Client: The target is a DUF6966 domain-containing protein: MYIEKLEELIALLRKAEADNWAEWFNLAKQYYIDGKYEKSYRKVLGAYGGMGNFNDVYWRLPEHDEKRHDFLKSEVWKIAKKALESY

My starting design is this nanobody: QVQLQESGGGLVQPGGSLRLSCAASGFLRDEDLLSWVRQAPGEGREWVSSIDVEGTFKFYAKSVKGRFTIARDNVKNTLYLLMDSLKSDDTAVYYCAKRELTRDGWSYSWGQGTQVTVSS

Predicted starting complex, target first:
Amino acid sequence: MYIEKLEELIALLRKAEADNWAEWFNLAKQYYIDGKYEKSYRKVLGAYGGMGNFNDVYWRLPEHDEKRHDFLKSEVWKIAKKALESY
Amino acid sequence: QVQLQESGGGLVQPGGSLRLSCAASGFLRDEDLLSWVRQAPGEGREWVSSIDVEGTFKFYAKSVKGRFTIARDNVKNTLYLLMDSLKSDDTAVYYCAKRELTRDGWSYSWGQGTQVTVSS
Repeated sequence: MYIEKLEELIALLRKAEADNWAEWFNLAKQYYIDGKYEKSYRKVLGAYGGMGNFNDVYWRLPEHDEKRHDFLKSEVWKIAKKALESY
Repeated sequence: QVQLQESGGGLVQPGGSLRLSCAASGFLRDEDLLSWVRQAPGEGREWVSSIDVEGTFKFYAKSVKGRFTIARDNVKNTLYLLMDSLKSDDTAVYYCAKRELTRDGWSYSWGQGTQVTVSS
């Protein structure tokens, strides 16, 4: 589920002390809960593009959490991108 | 269609301050970021700082956090970088950049850059 993956990604971002990105994804989650689906998906994708996106920000997690983070990053991106293709 | 135009660079002593400006008007969505990126001679580009259109989310590279402040004036449609406690390794050409999400991926626009030189 999109929301469940967002919540787990947010928790990992807070564990990594990437609170600004955690709040970014939390706002995207809130858009979805409020029925603003396209806005939610566009907000999620906004974290992935360009220099200084959350993929460029250095943080440290234990190895297990790092692999889970990489998986969630990929899954959240795939869901949002596929959903926007229908708009 | 509005081009990015940087200004405010110059020569400054270590410990000094500068304010960089960038005219960055146009349509921006809340997922878009405006950024400062710098390039020292003979080196690759280094991301410095980013801000969203509402000013809610501000991001800084570790090398500048606590010394630089990013801000945006929505009335003037101007992006700022306030640089304090400047060091010689801050010497670089500073660029502002704008990106937007399109159906084909991310589209980027760059300014011409402004030179900052920190010299004792």

How does it sit on the target?

Consultant: All structures and outcomes here are computed predictions, not measurements. Numbering runs sequentially along each chain, without an antibody scheme.

In the binder's CDR1, D30 and E31 form salt bridges with target K43 and R42, respectively. CDR2 lies against the target helix running through N20 to L27, while CDR3 covers target L45, G46 and the glycine-rich loop that follows. The binder's framework residues V37, W47 and W110 gather around target M51. This design is the first incumbent, the best so far, on which substitutions are made and against which they are judged.

Client: Step 1 changes the binder's F to V at position 57 and L to V at position 101. F57 rests on target E23, W24 and L27, and L101 on target L45. How well does this variant bind?

Consultant: Less well than before, the prediction says, and it has no reliable placement. Valine may be too short at one or both sites, but the pair cannot tell us which.

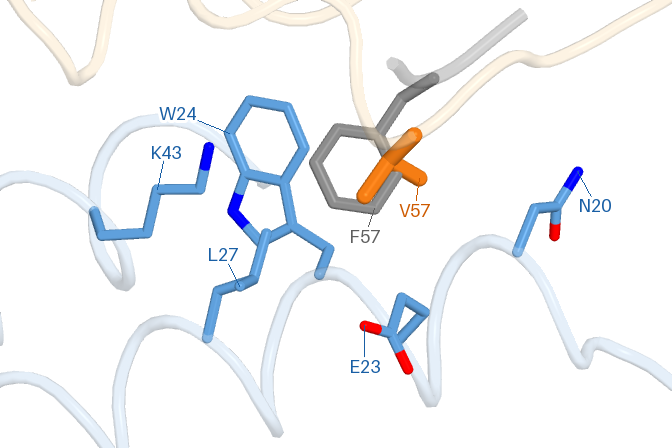
F to V at position 57 beside target E23, W24 and L27, with the old side chain gray, the new one orange and target residues blue. These views use one predicted model apiece and draw its polar contacts as dashes; some don't hold up in repeat predictions, and the text doesn't count them.

Client: Step 2 is E to L at position 31. The glutamate touches target R42 and K43, pairing with R42's charge. Is it worth synthesizing for tighter binding?

Consultant: No, it is predicted to bind worse. The leucine's contacts are uncertain, but it cannot form a salt bridge, which probably matters on this positive patch.

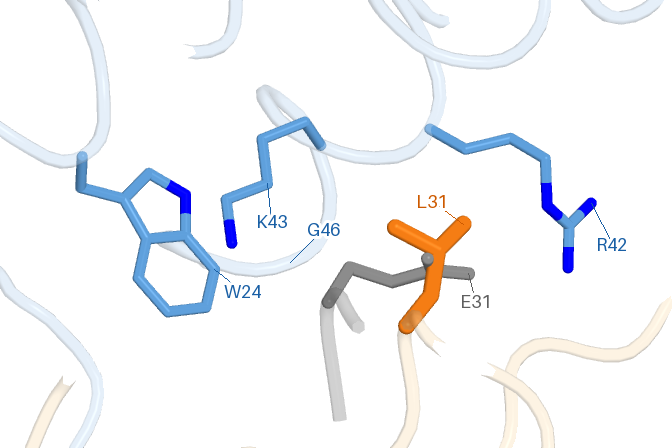
E to L at position 31, near target R42 and K43.

Client: Step 3 combines R to D at position 29 with K to S at position 58. R29 lies against the like-charged target R42, and K58's backbone hydrogen-bonds to target N20. What is the expected effect?

Consultant: It is expected to diminish binding, and no dependable pose emerges. An acid near an arginine looks attractive on paper, so charge alone does not explain this. Either substitution could be responsible.

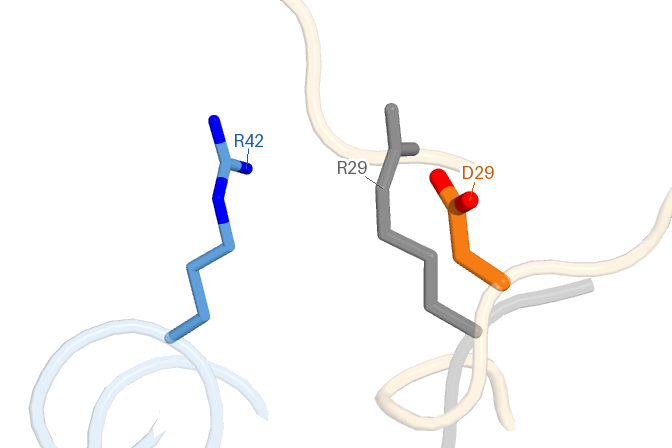
R to D at position 29, beside target R42.

Client: Step 4 makes R to Q at position 99 and L to W at position 101. R99 hydrogen-bonds to the backbone of target G46 and G49, and L101 touches target L45. Harmful or helpful?

Consultant: Harmful, by prediction, with the new contacts unresolved. Tryptophan might crowd the target helix, though its effect cannot be separated from the glutamine's.

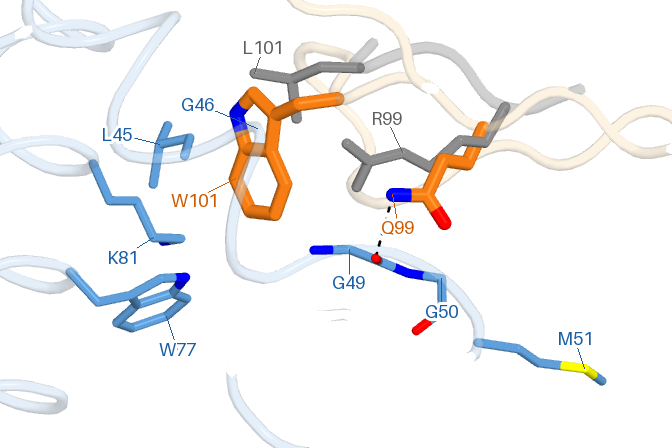
R to Q at position 99 and L to W at position 101, with target L45, G46 and G49.

Client: Step 5 has F to M at position 57 and F to Q at position 59. F57 covers target E23, W24 and L27, and F59 covers target N20 and W21. True or false: variant and incumbent bind about equally?

Consultant: False; the variant is predicted to bind far worse, and cannot be placed with confidence. Removing both rings, one for a polar amide, plausibly costs hydrophobic contact with the target's tryptophans. Neither substitution can be blamed individually.

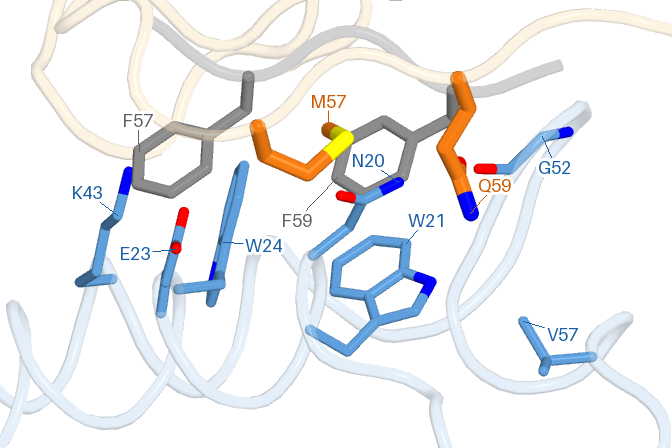
F to M at position 57 and F to Q at position 59, with target N20, W21, E23 and W24.

Client: Step 6 is E to Y at position 31, replacing the salt-bridge partner of target R42. Which way does binding move?

Consultant: Predicted binding moves downward, without a trustworthy pose. Both an aliphatic and an aromatic replacement fall short, suggesting that the negative charge is what counts here.

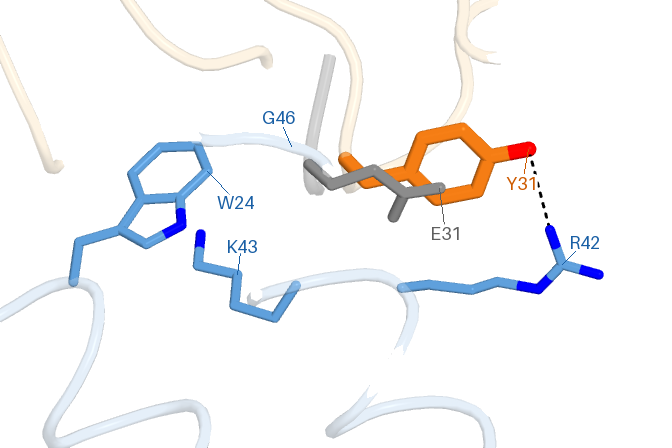
E to Y at position 31, near target R42 and K43.

Client: Step 7 is K to L at position 58, whose backbone bonds to target N20. How well does the binder do afterward?

Consultant: It is expected to bind about as well as before, so the incumbent stays. Leucine keeps the same hydrogen bond, presumably because a main-chain contact depends little on the lysine side chain.

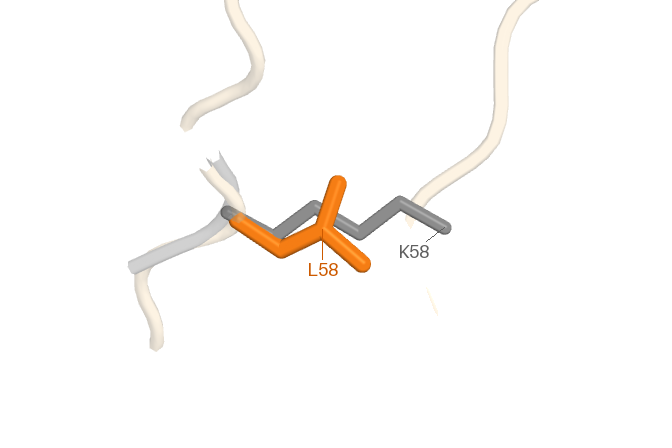
K to L at position 58, with no target residue close enough to be drawn.

Client: Step 8 pairs L to I at position 33 with W to Q at position 106. L33 touches target W24, while W106 lies over target L45, G46 and G49. Is this one worth making?

Consultant: No, its computed binding is worse, and its placement is unclear. Losing a flat ring over the glycines could hurt, as could isoleucine's different branching beside target W24.

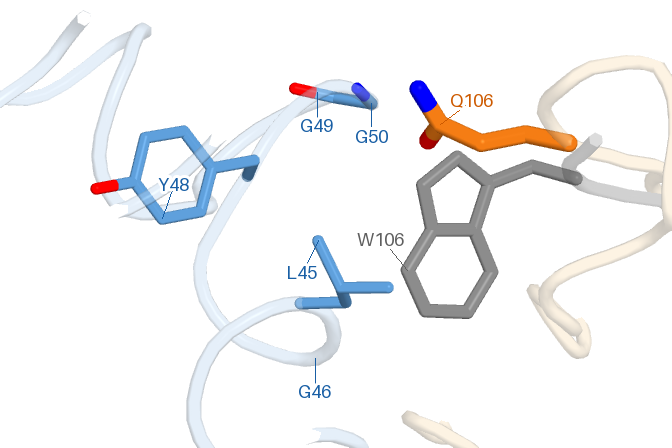
W to Q at position 106, with target L45, G46 and G49.

Client: Step 9 is R to Y at position 103. The arginine hydrogen-bonds to the backbone of target Y87. In short, what effect should I expect?

Consultant: Essentially no effect on binding is expected, and the substitution is not kept. Tyrosine loses that bond and only grazes target K81, so the contact with the target's chain end seems to contribute little.

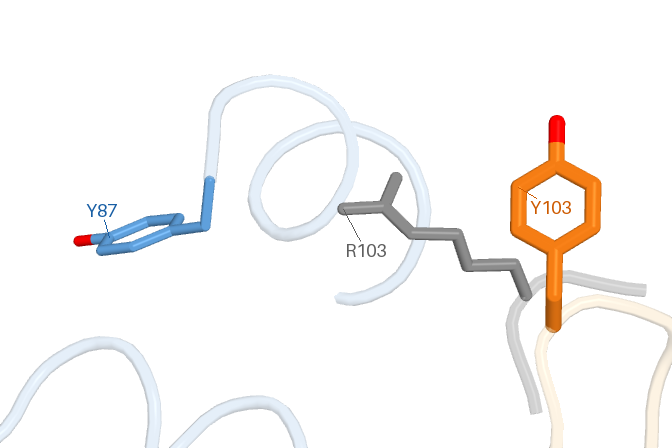
R to Y at position 103, near target Y87.

Client: Step 10 is R to S at position 29, replacing the arginine that leans on target R42. Does that help or harm the complex?

Consultant: It is predicted to harm it, leaving no reliable pose. Removing a repulsion ought to help, so the contacts offer no clear explanation. Perhaps the long arginine supplies useful packing or supports the shape of CDR1.

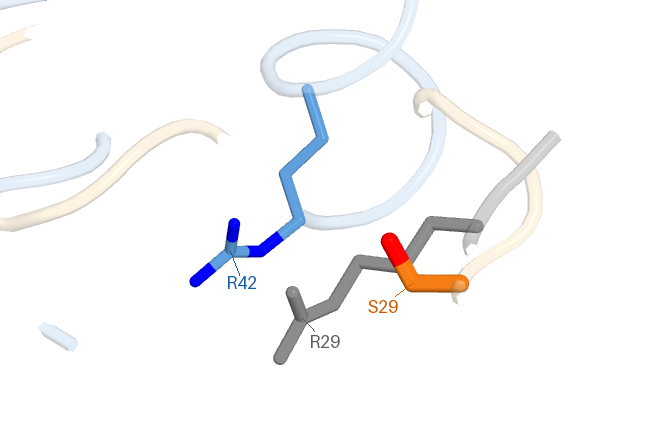
R to S at position 29, beside target R42.

Client: Step 11 is W to H at position 106, where the tryptophan covers target L45, G46 and G49. Suppose I claim it binds about as well as the incumbent?

Consultant: False; it is predicted to bind better and becomes the incumbent. Histidine sits against target Y48 and G49 and hydrogen-bonds to Y48's backbone. Binder R103 and Y108 gain backbone-mediated bonds with target K81 and M51, while binder R99 loses its packing against target G46 and G49. A compact polar ring probably suits this stretch, where glycines leave the main chain accessible.

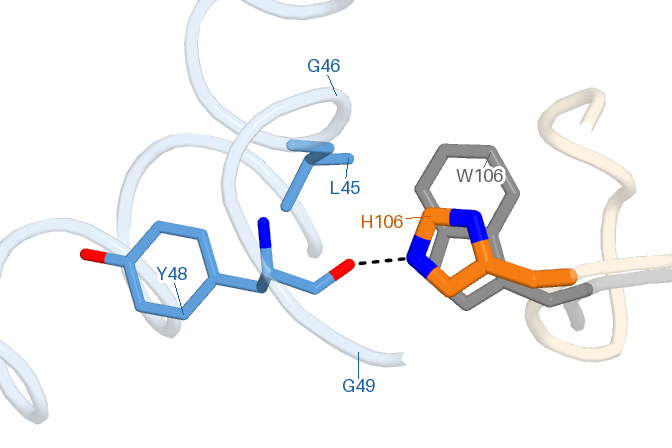
W to H at position 106, with target L45, G46, Y48 and G49.

Client: With H106 carried forward, step 12 is L to G at position 101. The leucine now touches target R42 and L45. In which direction does binding go?

Consultant: Sharply downward in the prediction, with no credible pose. Glycine removes the hydrophobic side chain and may also loosen CDR3.

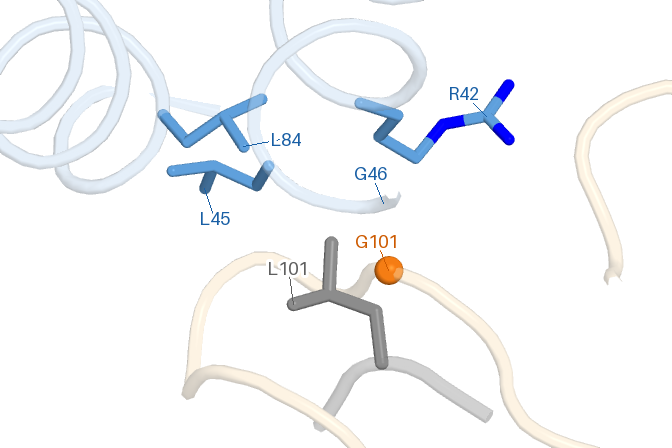
L to G at position 101, near target R42 and L45.

Client: Step 13 joins F to V at position 57 with K to T at position 58. F57 meets target E23, W24 and L27, and K58's backbone bonds to target N20. How well does it bind?

Consultant: Far less well than the incumbent, as modelled, and its contacts cannot be trusted. Two neighboring residues that branch close to the backbone might shift CDR2, or valine might lack reach. The step isolates neither substitution.

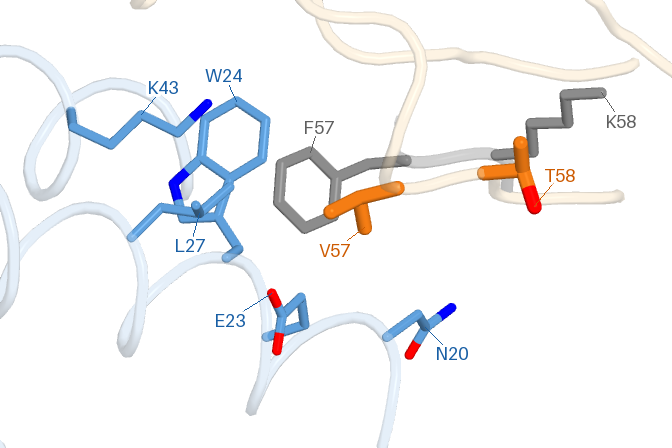
F to V at position 57 and K to T at position 58, with target N20, E23, W24 and L27.

Client: Step 14 is L to V at position 101 alone, at the contact with target R42 and L45. Does it merit synthesis?

Consultant: No, it is predicted to bind far worse, again without a settled pose. Valine is hydrophobic too, but one carbon shorter. Together with the glycine result, that suggests the site needs leucine's particular length and shape.

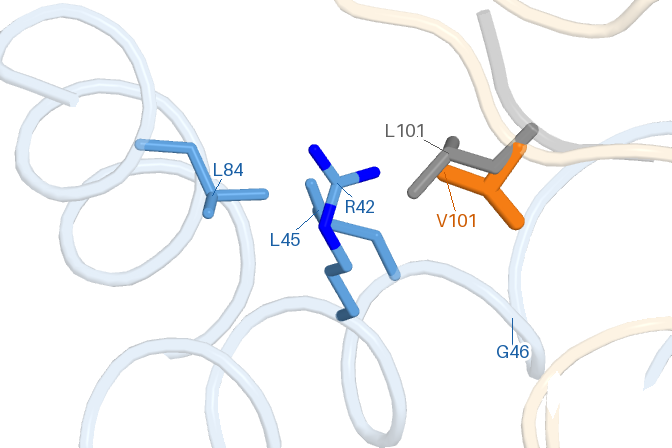
L to V at position 101, near target R42 and L45.

Client: Step 15 is F to H at position 59. In the incumbent, that ring contacts target N20, W21 and W24. What is the expected effect?

Consultant: It is expected to weaken binding. Histidine hydrogen-bonds to target N20 and touches W21 and G52. Elsewhere, binder D30 shifts its salt bridge from target K43 to K39, binder D52 pairs with K43, and binder F57 trades target E23 for N20. The new polar contacts apparently do not make up for a nonpolar ring against the tryptophans.

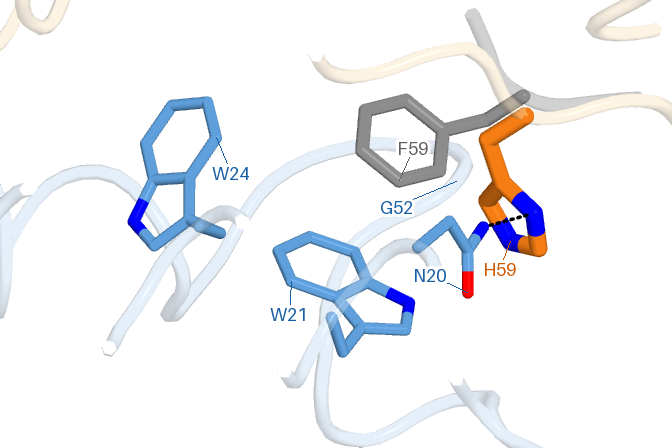
F to H at position 59, with target N20, W21, W24 and G52.

Client: Step 16 is F to L at position 57, replacing the ring on target E23, W24 and L27. Helpful or harmful?

Consultant: Helpful, according to the prediction, and this becomes the incumbent. Leucine keeps target E23 and W24, gives up L27 and picks up N20. A ring is evidently unnecessary here, and leucine may fit the helix more comfortably while reaching farther than valine.

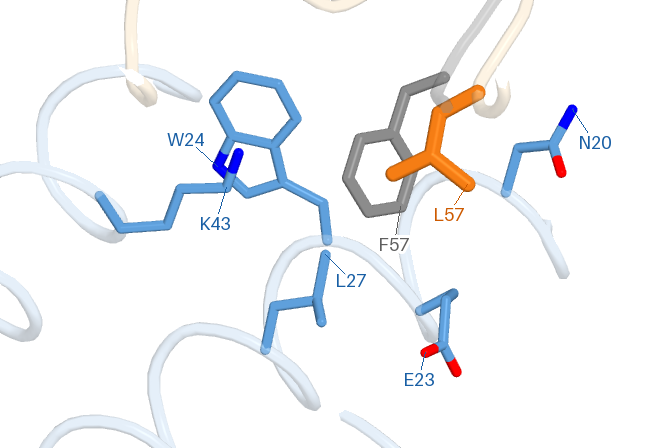
F to L at position 57, with target N20, E23, W24 and L27.

Client: Keeping L57 and H106, step 17 is K to A at position 58, the backbone partner of target N20. True or false: the two bind about equally?

Consultant: True, their predicted binding is about equal, so the incumbent keeps its lysine. Alanine preserves the bond, as leucine does, reinforcing the idea that the main chain does the work.

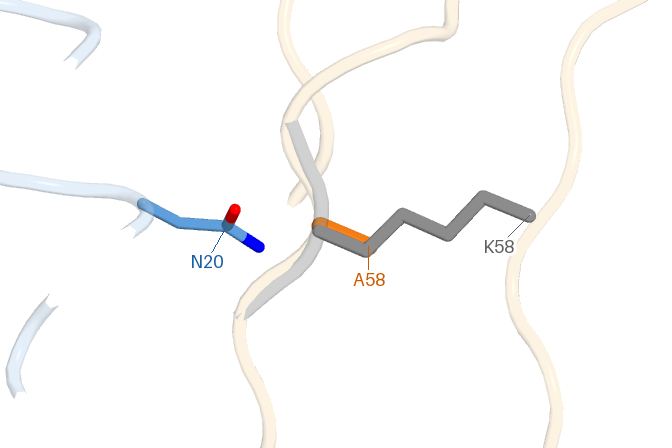
K to A at position 58, near target N20.

Client: Step 18 combines L to V at position 33 with R to T at position 99. L33 touches target W24, and R99 bonds to the backbone of target G46 and G49. Where does binding move?

Consultant: Upward, as computed, and both substitutions are kept. Valine still meets target W24, while threonine loses arginine's bonds and only brushes target G49 and M51. Binder W47 and D52 gain contacts with target N53 and W24, and binder L101 gains a backbone hydrogen bond to target R42. Binder R103 and Y108 lose their bonds to target K81 and M51. Smaller side chains may let the surfaces settle together differently, but neither substitution can take the credit alone.

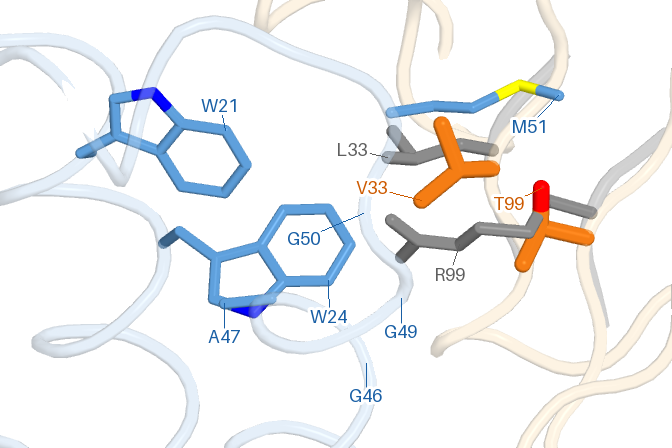
R to T at position 99 and L to V at position 33, with target W24, G46, G49 and M51.

Client: Which design ranks highest overall?

Consultant: The step 18 variant, carrying V33, L57, T99 and H106. Its predicted binding is far better than the starting design's, although confidence in the interface is only moderate. Its sequence is: QVQLQESGGGLVQPGGSLRLSCAASGFLRDEDVLSWVRQAPGEGREWVSSIDVEGTLKFYAKSVKGRFTIARDNVKNTLYLLMDSLKSDDTAVYYCAKTELTRDGHSYSWGQGTQVTVSS

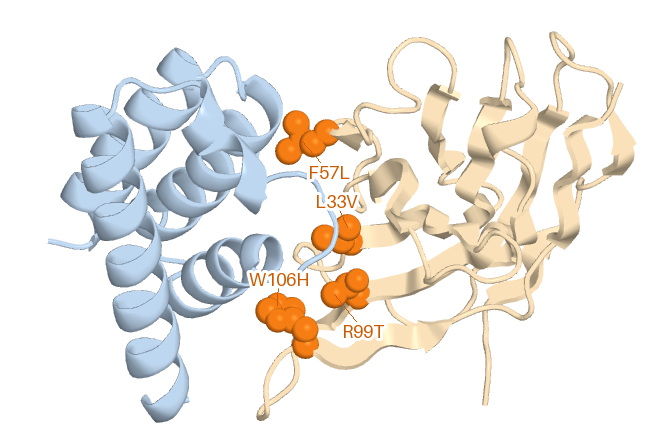
The whole final complex, with the target pale blue, the binder pale orange and side chains that differ from the start as orange spheres.

Client: So what does this target want from a binder?

Consultant: The predictions favor glutamate at binder position 31, alongside D30, facing target R42 and K43. They favor nonpolar leucine at 57 and phenylalanine at 59 against the target's W21 and W24 helix, leucine at 101 against target L45, and histidine at 106 for the accessible backbone nearby. Small residues at 33 and 99 are favored as a pair. The framework contacts around target M51 persist, though no substitution tests them, and binder positions 58 and 103 tolerate some variation.

The predictions argue against neutralizing binder position 31, shortening 101, making 59 polar, or replacing R29 merely because it neighbors a like charge. Valine at 57 is also suspect, though it appears only alongside other substitutions.